How does an antibody grip a surface where greasy side chains lie among charges and exposed backbone? This site on a rhodanese-related sulfurtransferase from Actinomycetota mixes leucines and valines with aspartates, arginines and loops. Covering nonpolar surface is generally favorable, but polar groups stripped of water need new partners. All structures and binding outcomes here are computed, not measured.

Target: MDSRPAIDRVLDESREGMRRTQVGELLALVDAGALVVDTRPVEQRERDGELPGALVVDRNVLEWRLDPTSPNRLDVADDPDRVVVVVCNEGYSSSLAAESLRRLGLRNATDLEGGFQAWLSVQPGSGTSRS

Starting antibody Fv: VH: EVQLVQSGAEVKKPGESLKISCKGSGYAFINNYIGWVRQMPGKGLEWMGIISNLENEIRYSPSFQGQVTISADKSITTAYLQWSSLKASDTAMYYCARHRFFGNINKMDLWGQGTLVTVSS VL: DIVMTQTPLSSPVTLGQPASISCRSSQSVVHRKGYNYLSWLQQRPGQPPRLLIYEASNRASGVPDRFSGSGAGTDFTLKISRVEAEDVGVYYCMQTLEYPHTFGGGTKVEIK

Folding the sequences together gives this model.
Amino acid sequence: MDSRPAIDRVLDESREGMRRTQVGELLALVDAGALVVDTRPVEQRERDGELPGALVVDRNVLEWRLDPTSPNRLDVADDPDRVVVVVCNEGYSSSLAAESLRRLGLRNATDLEGGFQAWLSVQPGSGTSRS
Amino acid sequence: EVQLVQSGAEVKKPGESLKISCKGSGYAFINNYIGWVRQMPGKGLEWMGIISNLENEIRYSPSFQGQVTISADKSITTAYLQWSSLKASDTAMYYCARHRFFGNINKMDLWGQGTLVTVSS
Amino acid sequence: DIVMTQTPLSSPVTLGQPASISCRSSQSVVHRKGYNYLSWLQQRPGQPPRLLIYEASNRASGVPDRFSGSGAGTDFTLKISRVEAEDVGVYYCMQTLEYPHTFGGGTKVEIK
């Protein structure tokens, strides 16, 4: 009997066929026209800071805002082939969200491995301090 | 070629309307903002406002709020600056500039050639 | 609004000699993540502005290494190590931390 939590299996399945974005690739993807979508709630963004230049979209409406066929789509959600990089805090719920977007036909939807915290950890002057 | 190309010089009379354009090419328009900058003859630079192509959000300098309208048409990668009723004091050079913004990148790195607007009776 | 104050207003310089331009902001231009959202622009006579330096010290693409920026927070400096004839023009600092974005009043560099 598999004793792992079911959510871990679902995460593994969601990531199959997904090429997760590494932090070091993120700026180049943005320059090439990718949408970086920050789904962190306002409390996390106030506590830990913004991801400057990312599009903030509430996780609860993400699919409707990014579906090119939805009447509620964002104006920029007009190309089903555009790369979308979903960012959550640590790179877990974003994998589920990216899979949901791929099911809509956004075949280049992916997420940031390690989430906002991974991005933060490689920024100048943002390293962890224990002193 | 990466560029911003602005519409040509305009000679207008007070009270007339005007819409000038700034067309971007050679880069991904969606992830960039377009800002507008005024330079009055012999003077420095004044930031007028900015439009986010990503969020379709517009911010104006308080000095220009209600005086001009900034807009964009993403389908032709073009931003606009317009007046409903020009004044002689609107005589100036107007620049558009691409504002790249992500992480530590926060820079106006690509500038249009400028549009000279002359308003005289 | 963040007021940007440049000194000097005019900087006549002998060819090959250094020039130094100061910019002071009325409040910090540092983003909470440590980024100094301060840029330097060059405007040659009759030309549009050109980006020289962003984030206080990073040279933009194609900018010669005789241009350098330094400073943090509220006090910033642009240096030209050896002024050349093509460096004649007006230099502006600009903050892009808060709306409205604001420019300094400009510093004219000219050859004496």

Binder residues are marked HC (heavy chain) or LC (light chain), and unmarked residues belong to the target. Numbering is sequential along each chain. Each trial modifies the parent, the best design so far.

## Trial 1

HC Asn53 grazes Val76, while HC Phe102, in CDR-H3, nestles among Leu26, Leu27, Val30, Val36, Leu51 and Gly53. Does the HC Asn53Gln/Phe102Glu variant lose affinity?

Result: Yes, predicted affinity falls sharply, and the parent stays. No reliable pose emerges. Putting a carboxylate in a hydrophobic pocket is the likely cost, though the two replacements cannot be separated.

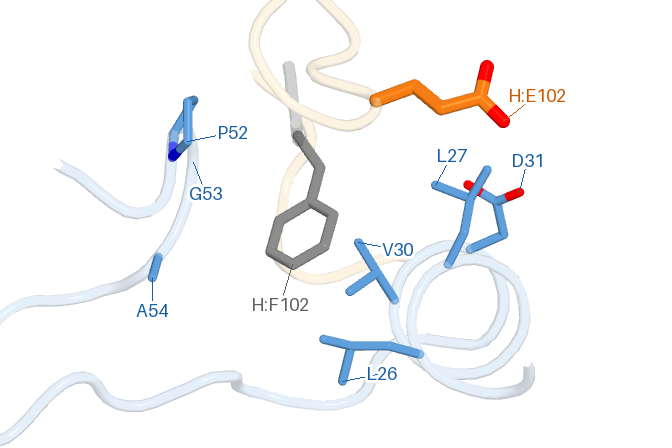
HC Phe102Glu overlaid on the parent's pose near Leu26, Leu27 and Val30, with the old side chain gray, the new orange and target residues blue. Each close-up shows one of several predicted models, with close polar atoms joined by dashes; the text counts only contacts that most of the models share.

## Trial 2

LC Lys33, in CDR-L1, hydrogen-bonds to the Asp48 backbone and rests against Gly49 and Leu120. After LC Lys33Leu, how well does this binder bind?

Result: Far better, by prediction, and the variant becomes the parent. The leucine lies against Pro52 and Trp119. Covering these rings apparently repays more than the lost hydrogen bond.

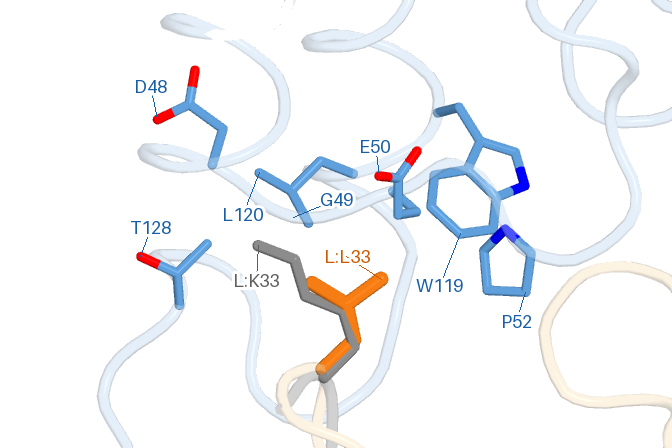
LC Lys33Leu beside Asp48, Pro52, Trp119 and Leu120.

## Trial 3

In CDR-H2, HC Leu54 contacts Leu55 and Val76, and HC Asn56 hydrogen-bonds to Asp75. What effect does HC Leu54Asn/Asn56Gly have on affinity?

Result: Predicted affinity decreases, so the parent remains. The new asparagine keeps the leucine's neighbors, but the glycine only brushes Asp75. HC Glu55 gains a salt bridge to Arg65, while HC Asn31 loses its bonds to the Val30 and Ala34 backbone. Lost hydrogen bonds and a polar group on nonpolar surface may outweigh the gains.

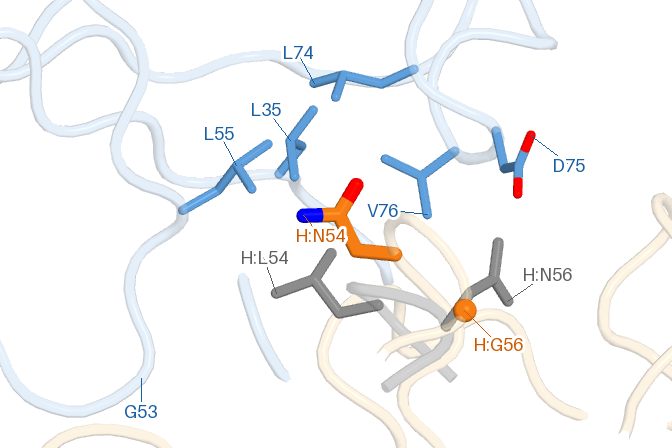
HC Leu54Asn/Asn56Gly near Leu55, Asp75 and Val76.

## Trial 4

HC Asn53 scarcely reaches Val76, and HC Ile105, in CDR-H3, leans on Leu27. Is HC Asn53Leu/Ile105Leu an upgrade?

Result: Yes, a predicted upgrade, and both replacements carry forward. Each leucine keeps its predecessor's contact, and HC Glu55 eases away from Leu55. These contacts do not explain the gain or show which replacement supplies it.

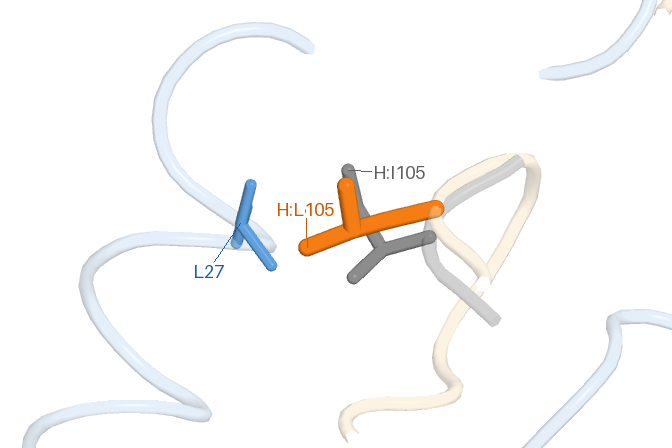
HC Ile105Leu beside Leu27.

## Trial 5

HC Phe102 occupies the hydrophobic pocket, and HC Leu105 shares its contact with Leu27. In which direction does HC Phe102Ile/Leu105Thr push binding?

Result: Steeply downward in the prediction, with no dependable pose, and the parent stands. Both new side chains are smaller and branch near the backbone, so they may leave nonpolar surface poorly covered.

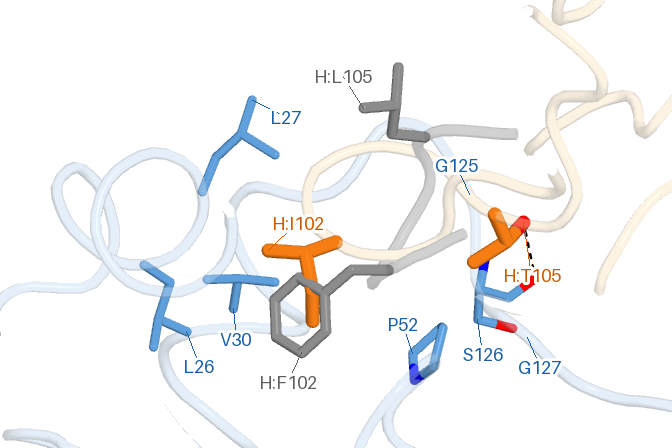
HC Phe102Ile/Leu105Thr near Leu26, Leu27, Val30 and Pro52.

## Trial 6

HC Tyr33, in CDR-H1, skims Gly53, while HC Leu54 sits against Leu55 and Val76. Would HC Tyr33Asn/Leu54Tyr make the binder better?

Result: Probably not; it is predicted to be far worse and is set aside. Its placement is uncertain. The new tyrosine might crowd the interface, or the old one might have supported the binder's loops.

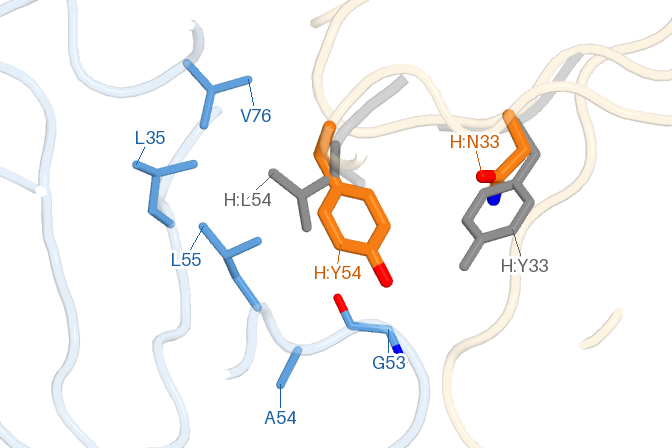
HC Tyr33Asn/Leu54Tyr overlaid on the parent's pose near Gly53, Leu55 and Val76.

## Trial 7

HC Ala28, in CDR-H1, lightly touches the stretch from Val30 to Gly33, and HC Phe102 sits in its pocket. Does the HC Ala28Asn/Phe102Trp variant lose affinity?

Result: Yes, the computed loss is large, and the parent is kept. The complex cannot be modelled confidently. Tryptophan preserves aromatic character but may be too bulky, although the asparagine could also contribute.

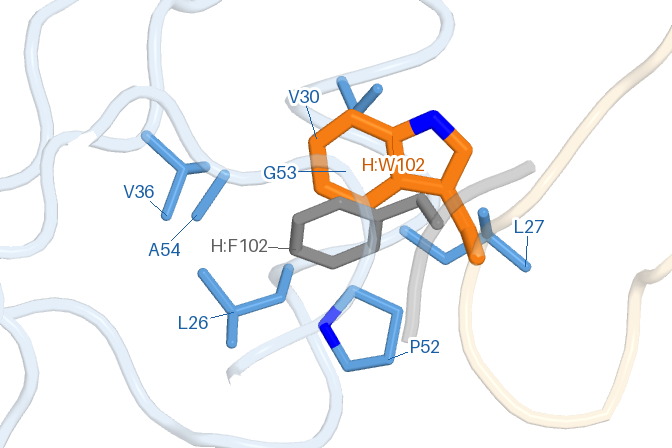
HC Phe102Trp overlaid on the parent's pose among Leu26, Leu27, Val30 and Val36.

## Trial 8

HC Ile30, in CDR-H1, presses on Val76, while HC Glu55 hardly meets Ala54 and Leu55. After HC Ile30Gln/Glu55Leu, how well does this binder bind?

Result: It is expected to bind far less well, and neither replacement is retained. With no trustworthy pose, one tentative reading is that glutamine covers Val76 poorly and the added leucine cannot compensate.

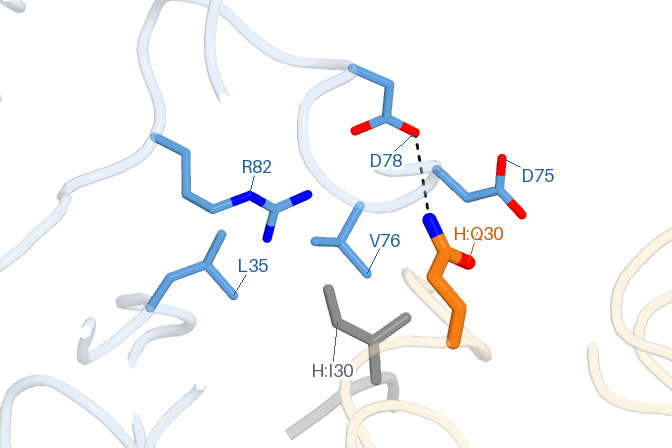
HC Ile30Gln near Leu35, Val76 and Arg82.

## Trial 9

HC Leu54 contacts Leu55 and Val76, and LC Arg32, in CDR-L1, brushes Arg47, Asp48 and Gly49. How does HC Leu54Gln/LC Arg32Lys affect affinity?

Result: Modelled affinity decreases greatly, leaving the parent in place. The binder shifts, with the glutamine only grazing Leu35, Leu55 and Val76 and the lysine finding no lasting partner. HC Asn31 also loses its packing against Val30. Weaker nonpolar contact plausibly contributes.

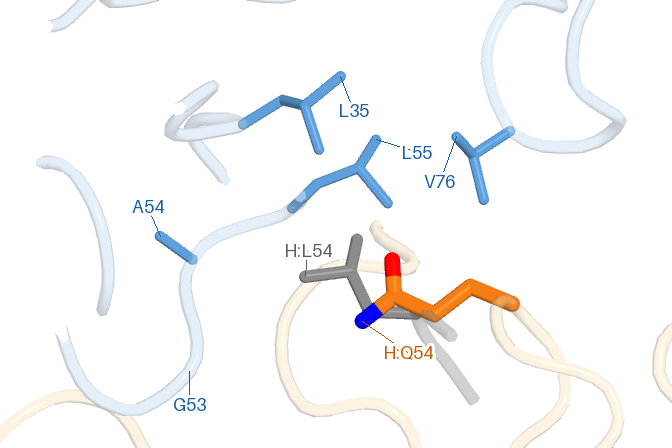
HC Leu54Gln beside Leu35, Leu55 and Val76.

## Trial 10

HC Phe102 is surrounded by leucines and valines, whereas LC Arg32 makes only glancing contact around Asp48. Is HC Phe102Asp/LC Arg32Lys an upgrade?

Result: No, a severe predicted downgrade without a convincing pose, so the parent stays. Lysine conserves charge, making aspartate in a greasy pocket the likelier culprit, though neither is tested alone.

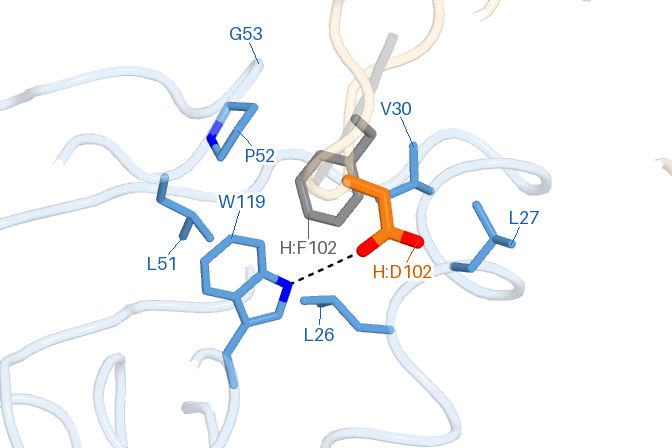
HC Phe102Asp near Leu26, Leu27, Val30 and Leu51.

## Trial 11

HC Arg100, in CDR-H3, forms a salt bridge with Asp31. In which direction does HC Arg100Pro push binding?

Result: Predicted binding moves sharply downward, and the variant is dropped. No pose is well supported. Proline removes the charge and restricts the backbone, so it may both break the bridge and distort the loop carrying HC Phe102.

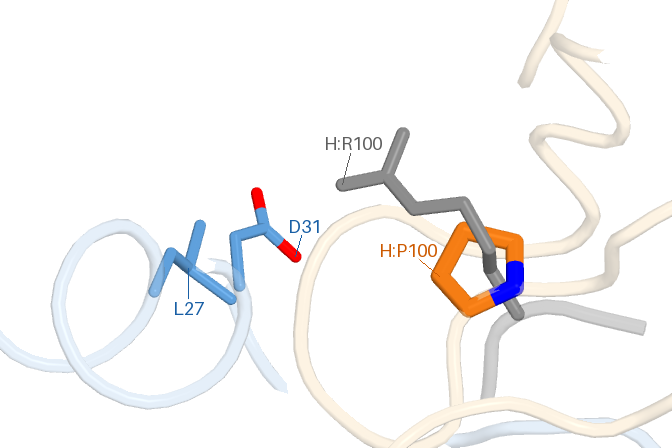
HC Arg100Pro beside Leu27 and Asp31.

## Trial 12

HC Glu55 makes faint contact with Ala54 and Leu55, and HC Asn56 hydrogen-bonds to Asp75. Would HC Glu55Gln/Asn56Arg make the binder better?

Result: Probably, yes; predicted binding improves, and this becomes the parent. The glutamine hydrogen-bonds to the Gly53 and Ala54 backbone, perhaps because an amide can donate where a carboxylate cannot. The arginine lies on Leu74, and framework residue HC Lys74 gains contact with Asp75 and a salt bridge to Asp78. Together these seem to outweigh possible repulsion from nearby Arg65 and the loss of HC Leu54's contact with Val76.

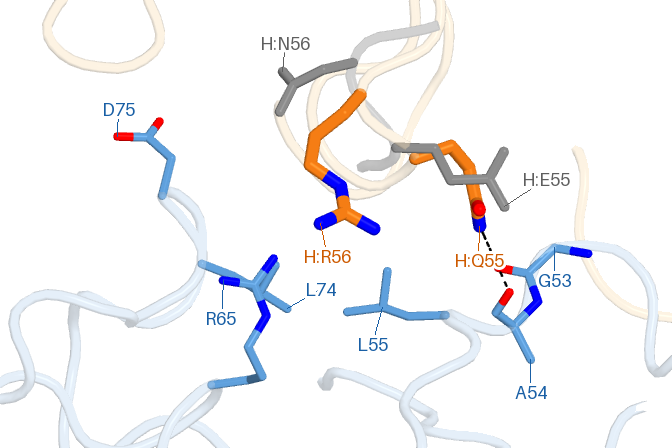
HC Glu55Gln/Asn56Arg near Gly53, Ala54, Arg65 and Leu74.

## Trial 13

HC Asn31, in CDR-H1, bonds to the Val30 and Ala34 backbone, and HC Phe102's pocket contacts now include Ala54. Does the HC Asn31Leu/Phe102Leu variant lose affinity?

Result: Yes, much predicted affinity is lost, and the parent holds. The binding geometry is unresolved. A leucine side chain offers neither hydrogen bonds nor a broad, flat ring, so either replacement could be responsible.

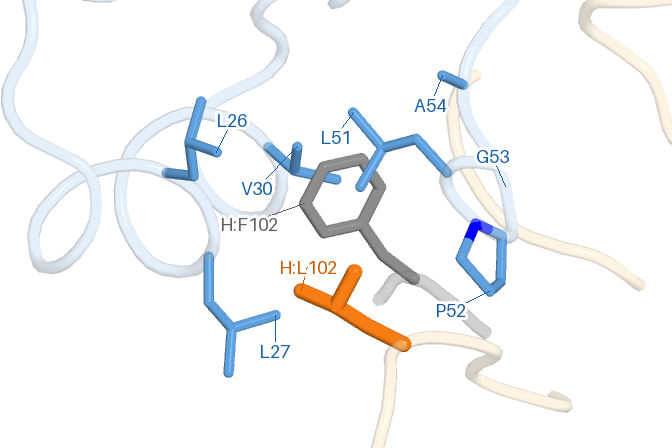
HC Phe102Leu overlaid on the parent's pose near Leu26, Val30, Leu51 and Ala54.

## Trial 14

HC Leu53 just reaches Val76, while LC Leu33 now rests on Trp119 and Gln123. After HC Leu53Pro/LC Leu33Asn, how well does this binder bind?

Result: Less well, as computed, so the parent continues. The proline still grazes Val76, but the asparagine merely brushes Pro124. Among other rearrangements, HC Asn104 gains a hydrogen bond to Gln123, while HC Ile30 leaves Val76 and HC Arg56 leaves Leu74. Uncovering Trp119 is a plausible cost, and proline may also reshape CDR-H2.

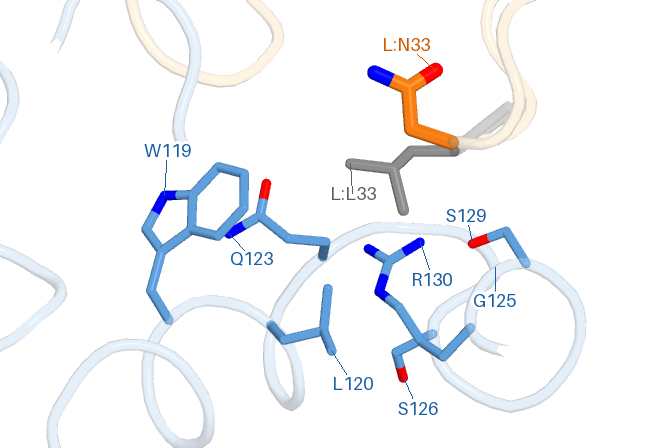
LC Leu33Asn near Trp119, Leu120 and Gln123.

## Trial 15

HC Leu54 lies against the target's Leu55. What does HC Leu54Val do to affinity?

Result: Predicted affinity decreases, and the parent is retained. Valine still meets Leu55, so the contacts alone do not explain the drop. Its shorter side chain may fit less snugly.

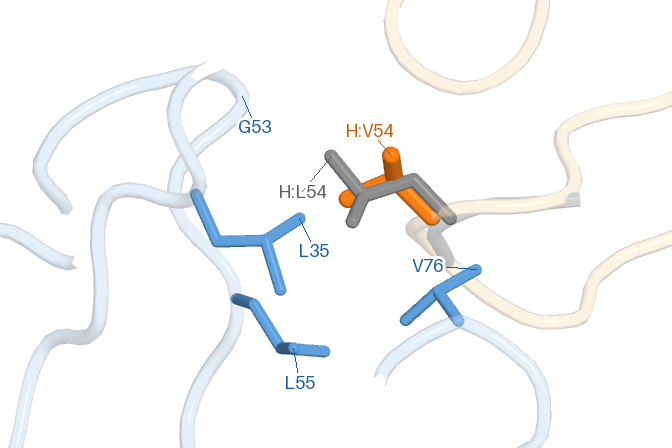
HC Leu54Val beside Leu35, Leu55 and Val76.

## What the target wants

The best design comes from trial 12 and is predicted to bind far better than the start. It carries HC Asn53Leu/Glu55Gln/Asn56Arg/Ile105Leu and LC Lys33Leu.

Final sequence: VH: EVQLVQSGAEVKKPGESLKISCKGSGYAFINNYIGWVRQMPGKGLEWMGIISLLQREIRYSPSFQGQVTISADKSITTAYLQWSSLKASDTAMYYCARHRFFGNLNKMDLWGQGTLVTVSS VL: DIVMTQTPLSSPVTLGQPASISCRSSQSVVHRLGYNYLSWLQQRPGQPPRLLIYEASNRASGVPDRFSGSGAGTDFTLKISRVEAEDVGVYYCMQTLEYPHTFGGGTKVEIK

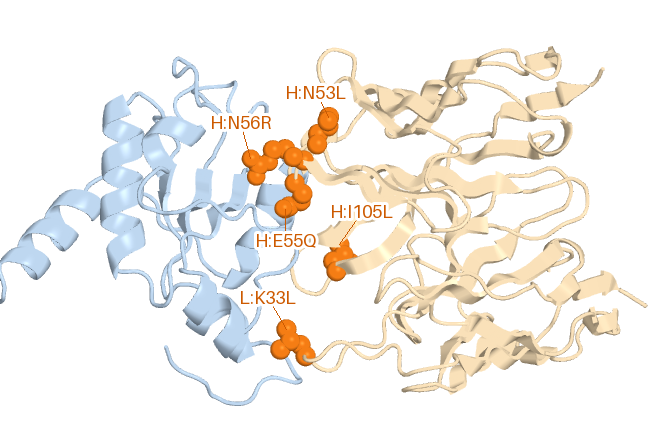
The final complex, with the target pale blue, the binder pale orange and side chains that differ from the start as orange spheres.

The predictions favor a hydrophobic center, with HC Phe102 in the pocket around Leu26, Val30 and Leu51, HC Phe101 on Pro52 and Gly53, and HC Leu105 on Leu27. Variants with acidic, aliphatic or larger aromatic replacements for HC Phe102 all fare far worse, though each carries a second change. Single replacements give cleaner evidence for two flanking leucines: LC Leu33, by Trp119, is preferred to lysine, and HC Leu54, by Leu55, to valine. HC Ile30 adds nonpolar cover on Val76.

Around that center, the predictions favor polar groups with partners. The amides of HC Asn31 and HC Gln55 meet target backbone, as does the backbone of HC Gly103. LC Tyr35 bonds to Gln123, while HC Arg100 and HC Lys74 pair with Asp31 and Asp78. HC Leu53/Leu105 and HC Gln55/Arg56 are supported only as pairs.

The changes to avoid, by these predictions, are charging or resizing the pocket residue, swapping nonpolar contacts for polar side chains, and putting proline in place of HC Arg100.